Interviewer: The target is bacterial dephospho-CoA kinase: MNPTPDDAARIELAPYAIAWPARFKAEHILLRRAFAGAGVVIEHVGSTAVPGLAAKPIVDILLGAPELALIEARIPALEALGYTYVAKHEAVLPERRFFAKPAARPRSVHLHAVVYGSPFWKNHLAFRDALRAHPALAQEYHRLKLDLAARFGEDRERYTEAKAPFIERVLRAIGASSI

The starting nanobody, numbered sequentially along its chain, is: QVQLVESGGGLVQAGGSLRLSCAASGRKSTKYVMGWYRQAPGKQRELVAAIYSSPRTHYGDFVKGRFTISRGNAKNTVYLQMNSLSVEDTAVYYCAARAGFYEGFFAFDPESYQYWGQGTQVTVSS

Computed backbone of the complex, before any changes:
């Protein structure tokens, strides 16, 4: 007899899977068509975009558009592709439009749609690129995520905030080297 | 729309102390990520201190332990205790805030903040 809500709150990491880039490629084709003529850029981000890095088995996609209105105009097309528009976090993050696929849990794709060149766009790509370029850094991030999942696996807000010192250290190092 | 109300600036002698405060007037149920930036004449705006929704804090390198950011009993009020002030600390100090933390927030990037106060002058003399 299960007290259940555990599976809604838990954070589980899976070993790196080559299926993750393959899933991104498949979604990229569909998203290209849904945003035809909108001038968007579409990137694979998050830990599933870093070869060898264990991650939650959810492919994170970052879409950059000229403005949020173009993203909003495409909500029906995204829903036709099986995405669900999830608006509840917009009070905290009004700069992002968020979609999850499939509609039923568990989700396998998260789509983060933002303005191209915004802080969200720049910082997520810079962090991904740093981990791709530095395998030792990616392994440090992996160990951090394992520790934080054990400590805060039922508190997603704390888990996310506890990653910030590492992410900020990496982003500061990139900024320092570009001077 | 959120308004930030700063107070506590003024004139102080070198070696002295000031305590700045800032309150966000927006939604009371939201625990804002908040910070202090400063801008001296002819210089770019720079991070002094930030405090996240959790008790985590960050400081600009020039702070060197002299300043402390803290959150008050009200969810959306922060303080900056500034000790051992020197002439180089003379600047307009701005409060900054955003509705909550998100992955990709970077305290040292002023573009990560949504709201800004009008600033309070801190002048360190002699």

Designer: Every structure and outcome here is a computed view of the interface, with no laboratory measurement behind it.

Interviewer: The first step makes Y52L and S112R in the nanobody. Y52 hydrogen-bonds to target E168, while S112 grazes target P119 and N123. What happens?

Designer: The pair is predicted to weaken binding greatly. No reliable pose emerges, and neither change can be singled out.

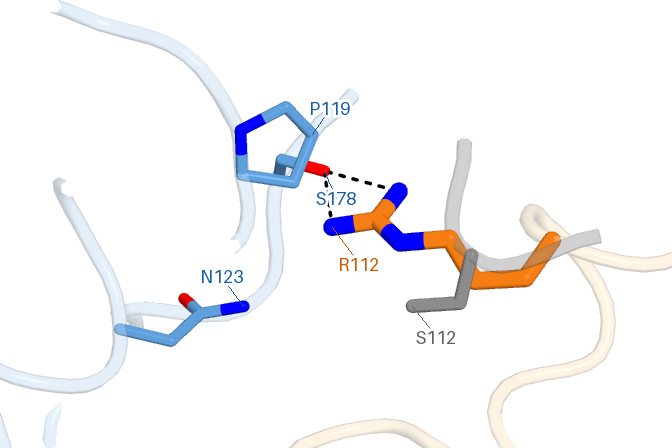
S112R near target P119 and N123, with the old side chain gray, the new one orange and target residues blue. Dashes in these pictures mark polar contacts in a single prediction; the discussion ignores those that don't recur across predictions.

Interviewer: What about S53K? That serine hydrogen-bonds to target E161.

Designer: Affinity is expected to be sharply reduced, with no dependable placement. Lysine's charge complements glutamate, so its length may be the difficulty.

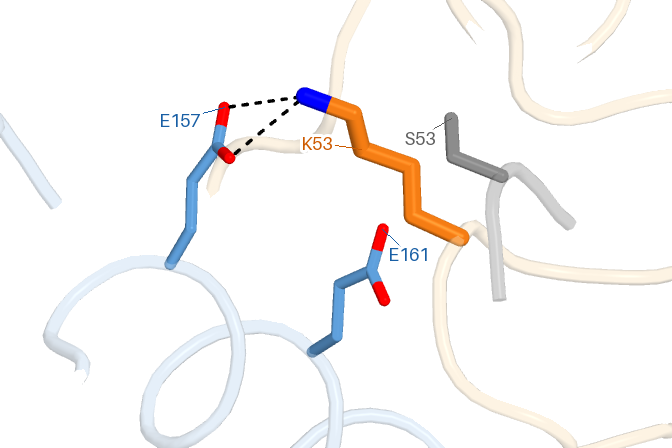
S53K beside target E157 and E161.

Interviewer: G104 hydrogen-bonds through its backbone to target N123. How does G104S fare?

Designer: It is predicted to weaken binding severely. The pose is uncertain, so contacts cannot explain why.

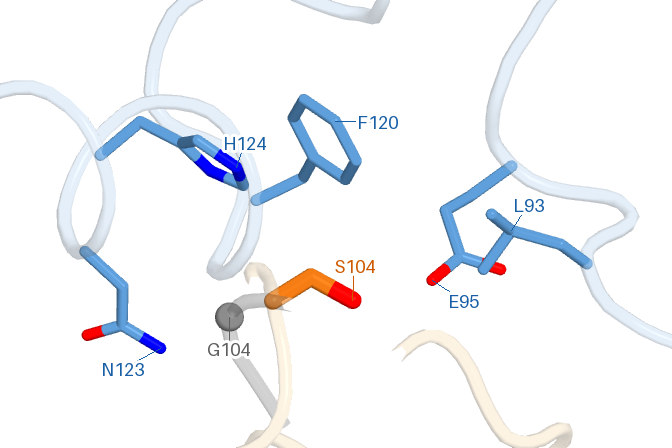
G104S near target F120, N123 and H124.

Interviewer: Next come Y52R, G104A and E111W. The old residues hydrogen-bond to target E168 and N123 and form a salt bridge with target K122, respectively.

Designer: Together they are expected to reduce affinity greatly. No convincing complex forms, and the lost polar partners are only a possible cause.

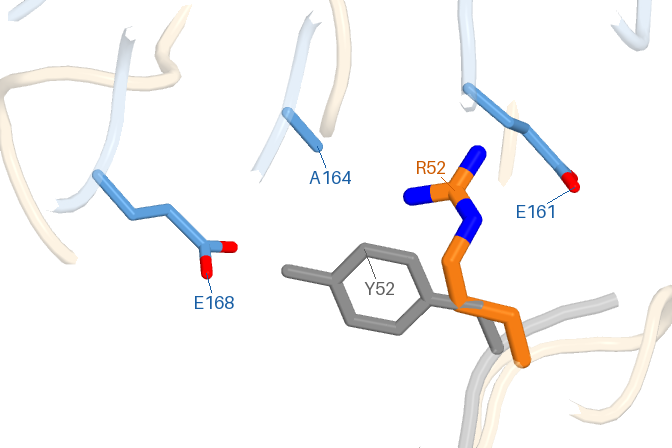
Y52R, overlaid on the parent's pose, with target E161, A164 and E168.

Interviewer: And S53H, R98V and E103T? On the target, S53 bonds to E161, R98 to E95 and the V92 backbone, and E103 to H124 and K163.

Designer: Predicted binding weakens drastically, and the placement is unreliable. Removing two salt bridges plausibly contributes.

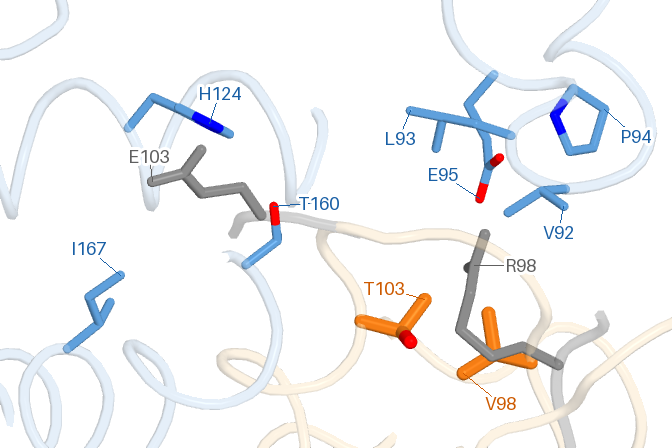
E103T and R98V, overlaid on the parent's pose, near target V92, E95 and H124.

Interviewer: R56, in CDR2, rests against target P165. What does R56I do?

Designer: It is predicted to strengthen binding greatly, and this variant becomes the parent. The pose shifts, setting isoleucine against target R158, E161 and A162, while Y52 loses its bond to target E168. A compact, uncharged side chain may let the loop settle better, though several contacts change at once.

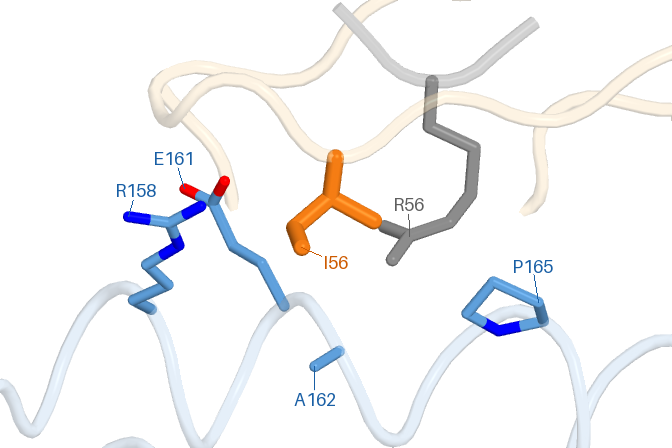
R56I with target R158, E161, A162 and P165.

Interviewer: In this parent, G104 only brushes target H124. What about G104E?

Designer: The expected reduction in affinity is large. Glutamate lies against that histidine and hydrogen-bonds to it, but partly burying a charge may cost more than those contacts return.

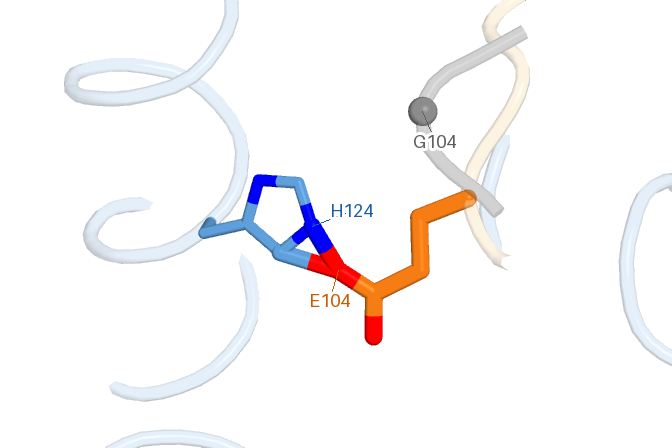
G104E beside target H124.

Interviewer: Take Y52D, T57D and F106M. Y52 contacts target E161 and A164, T57 skims target P165, and F106 covers target N123, E168 and L171.

Designer: These are predicted to weaken binding substantially, leaving no trustworthy pose. The acidic target surface may repel the two added aspartates.

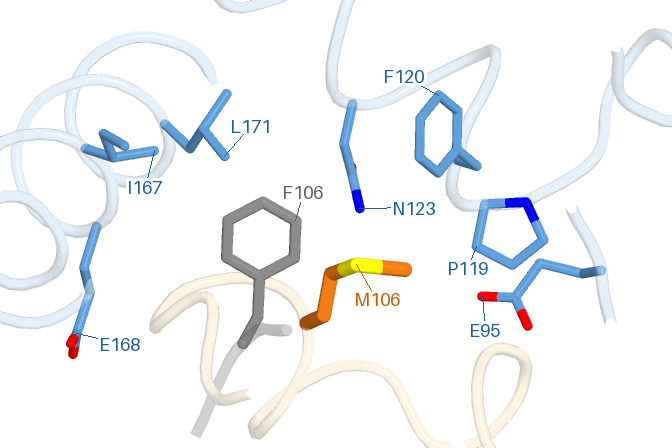
F106M near target N123, E168 and L171.

Interviewer: How about F101Y with G104L, in CDR3? F101 lies on target T160, E161 and A164, and G104 hardly reaches target H124.

Designer: The pair is expected to enhance affinity, and both changes carry forward. Tyrosine keeps the same partners. Leucine nestles against target N123, H124, F127 and I167, with a backbone hydrogen bond to N123. Filling this partly hydrophobic pocket probably helps in a way polar serine and glutamate cannot, but leucine is never tested alone.

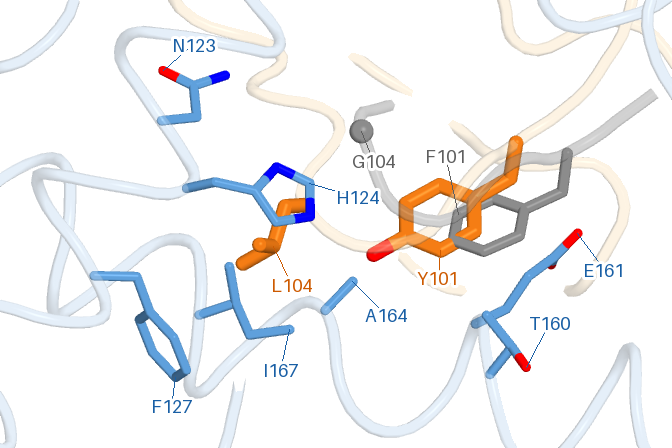
F101Y and G104L among target N123, H124, F127, T160, E161, A164 and I167.

Interviewer: Now S53L and F106N. S53 hydrogen-bonds to target E161, and F106 spans target E168, L171, R172 and S177.

Designer: Binding is predicted to weaken markedly. Leucine finds contacts with target E157 and E161, but asparagine scarcely meets the surface. Losing the ring's broad packing is a likely cause.

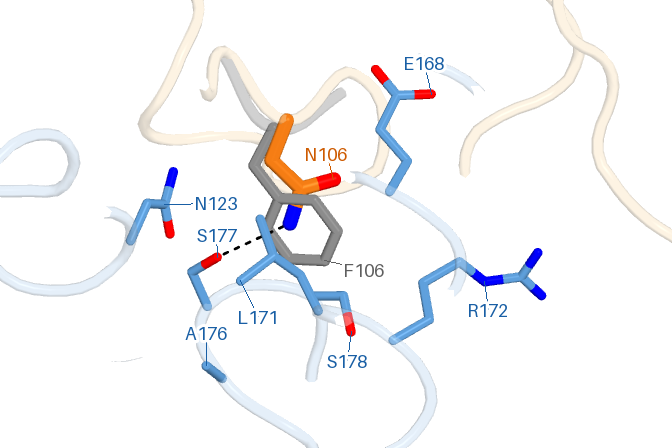
F106N near target N123, E168, L171 and R172.

Interviewer: I56 now sits against target P165. What follows from I56R?

Designer: That reversal is expected to reduce affinity. Arginine hydrogen-bonds to the backbone of target E161, but Y52 loses its packing on target E161 and A164, which may outweigh the gain.

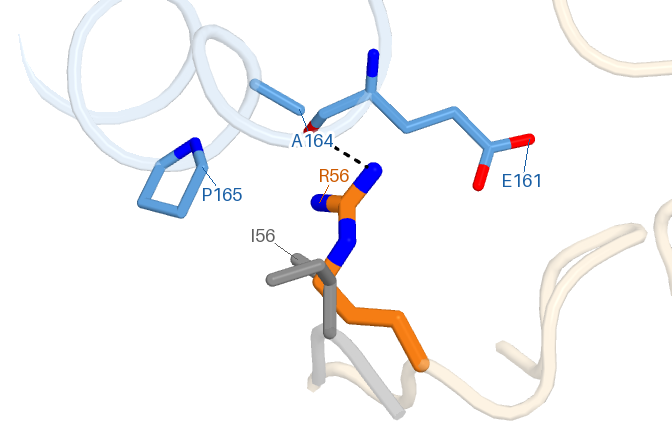
I56R with target E161, A164 and P165.

Interviewer: Consider Y101N, Y102L and F106L. Y101 covers target T160, E161 and A164; Y102 meets target L93 and F120; F106 spans target E168, L171, R172 and S177.

Designer: A large reduction in affinity is expected. N101 makes only glancing contact, L102 keeps just target L93, and L106 meets target N123 and L171. The smaller side chains probably cover too little surface.

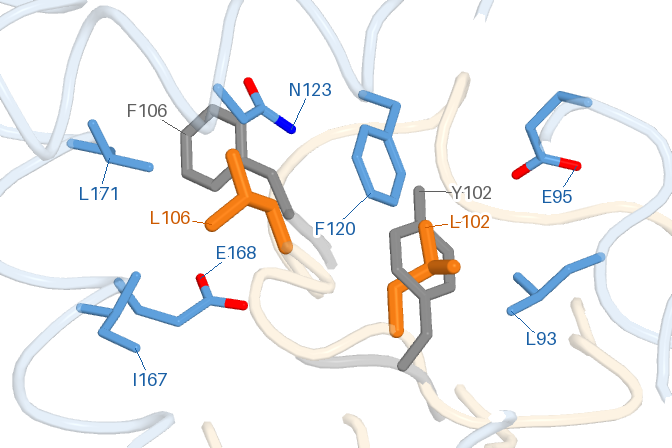
F106L and Y102L near target L93, F120, N123 and L171.

Interviewer: And Y52R alone, where tyrosine leans on target E161 and A164?

Designer: It is predicted to weaken binding greatly, without a credible pose. Even beside acidic residues, a flexible, positive side chain seems a poor substitute for the ring.

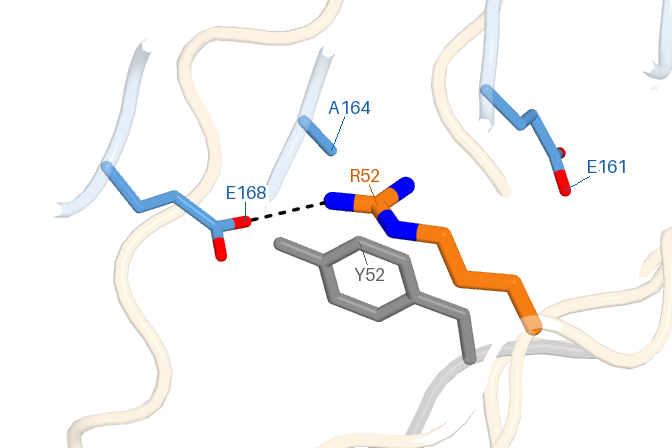
Y52R beside target E161, A164 and E168.

Interviewer: This step combines I56R, H58T and Y59F. I56 touches target P165, H58 contacts target P165 and E168, and Y59 grazes target R172.

Designer: The trio is predicted to strengthen binding and gives the new parent. R56 rests on target A164 and P165 and forms a salt bridge with target E168, to which T58 hydrogen-bonds. F59 remains peripheral. Since arginine alone is unfavorable, its value seems to depend on its neighbors, perhaps because threonine leaves it room.

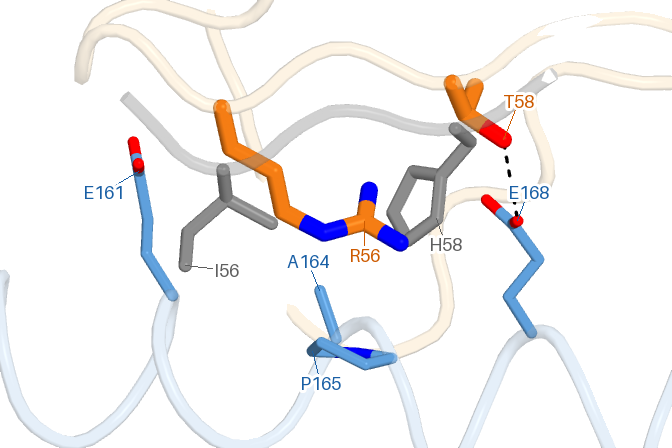
I56R and H58T with target A164, P165 and E168.

Interviewer: What of G100R and Y102I? G100 skims target V92, and Y102 lies against target L93 and F120.

Designer: They are expected to reduce affinity steeply. The pose shifts, and R100 pairs with target E161, but I102 holds no lasting contact and T58 leaves target E168. The new salt bridge apparently cannot compensate.

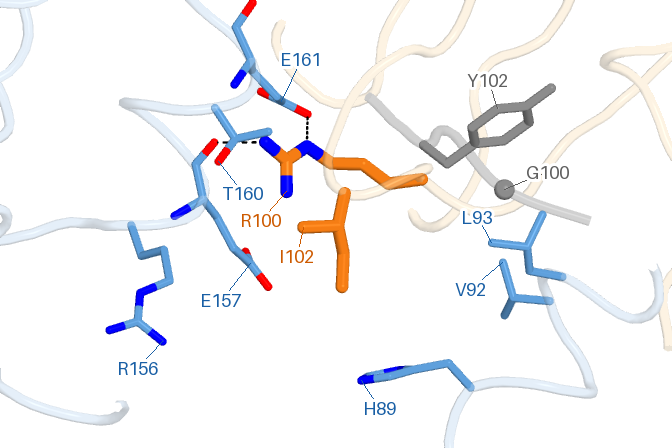
Y102I and G100R near target V92, L93 and E161.

Interviewer: Next are R56I, T58D and E103D. R56 and T58 both engage target E168, while E103 contacts target M1, N2 and T160 and pairs with target K163.

Designer: Modelled binding weakens greatly. In a shifted pose, I56 meets target E161, A162 and P165, D58 puts its negative charge near target E168, and the shorter D103 hardly reaches target K163. Repulsion and lost salt bridges probably both matter.

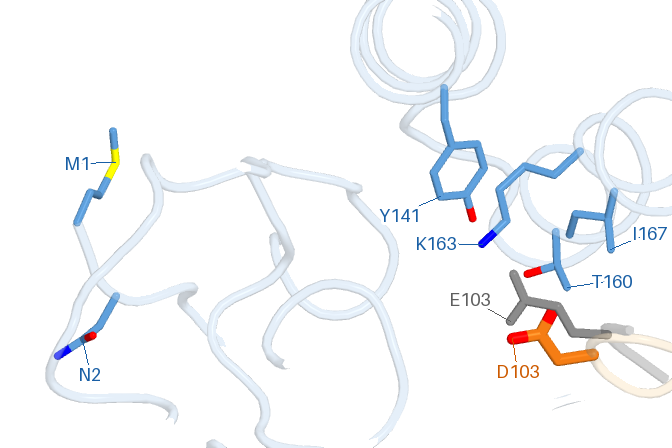
E103D near target M1, N2, T160 and K163.

Interviewer: How about Y102W, E103W and S112K? Y102 rests on target L93 and F120, E103 pairs with target K163, and S112 brushes target P119.

Designer: Affinity is expected to be much reduced. No pose is dependable, so crowding by two tryptophans is only a guess.

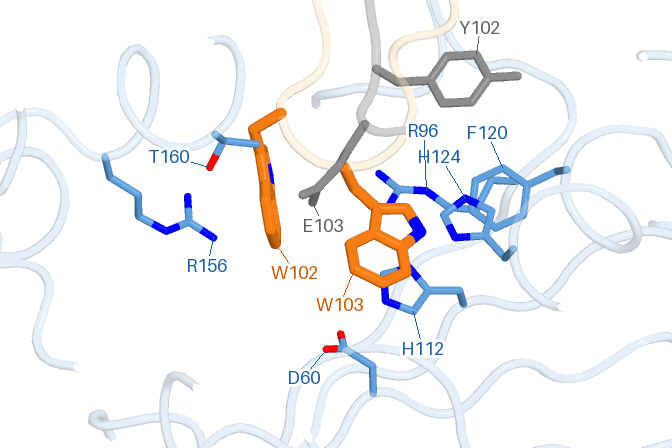
E103W and Y102W near target F120, H124 and T160.

Interviewer: And Y102G with L104Y? Y102 covers target L93 and F120, and L104 fills the pocket of target N123, H124, F127 and I167.

Designer: This pair is predicted to weaken binding sharply. Y104 retains leucine's partners, whereas G102 has no stable contact, which points to the missing ring at 102 without isolating it.

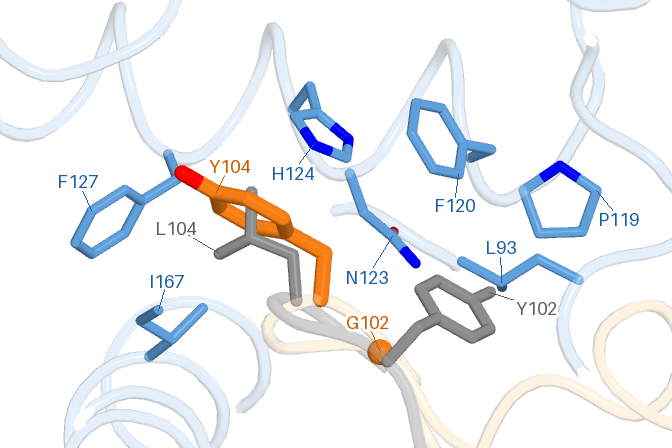
L104Y and Y102G among target L93, F120, N123, H124, F127 and I167.

Interviewer: Which design ranks best overall?

Designer: It carries H58T, Y59F, F101Y and G104L, with arginine back at 56. Together these are predicted to strengthen binding greatly over the start, with a confidently modelled interface: QVQLVESGGGLVQAGGSLRLSCAASGRKSTKYVMGWYRQAPGKQRELVAAIYSSPRTTFGDFVKGRFTISRGNAKNTVYLQMNSLSVEDTAVYYCAARAGYYELFFAFDPESYQYWGQGTQVTVSS

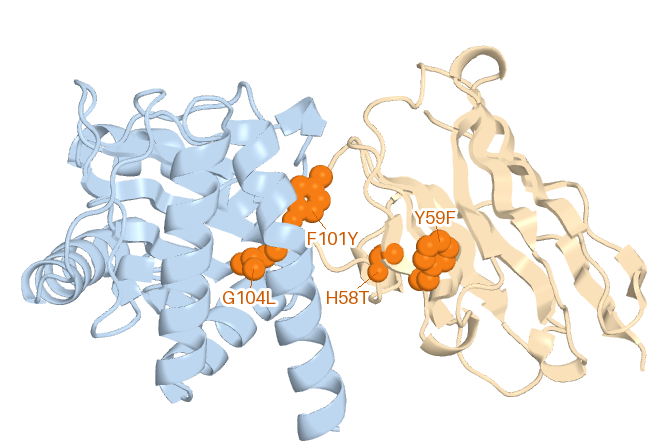
The final complex, with the target pale blue, the nanobody pale orange and side chains that differ from the start as orange spheres.

Interviewer: What does this target want from a binder?

Designer: The predictions favor aromatic packing from CDR3: Y101 on target T160, E161 and A164, Y102 on target L93 and F120, and F106 on target L171 and R172. They also favor leucine at 104, by target F127 and I167, and a glutamate at 103 long enough to reach target K163.

In CDR2, they favor a small serine at 53 bonding to target E161, with Y52, R56 and T58 gathered around target E168. Nanobody K31, D61, R98 and E111 add salt bridges to target E157, R172, E95 and K122, respectively.

They disfavor losing the aromatic rings, enlarging 53, putting serine or glutamate at 104, and adding acidic residues to CDR2. Much of this rests on combined changes, so individual contributions remain inferred.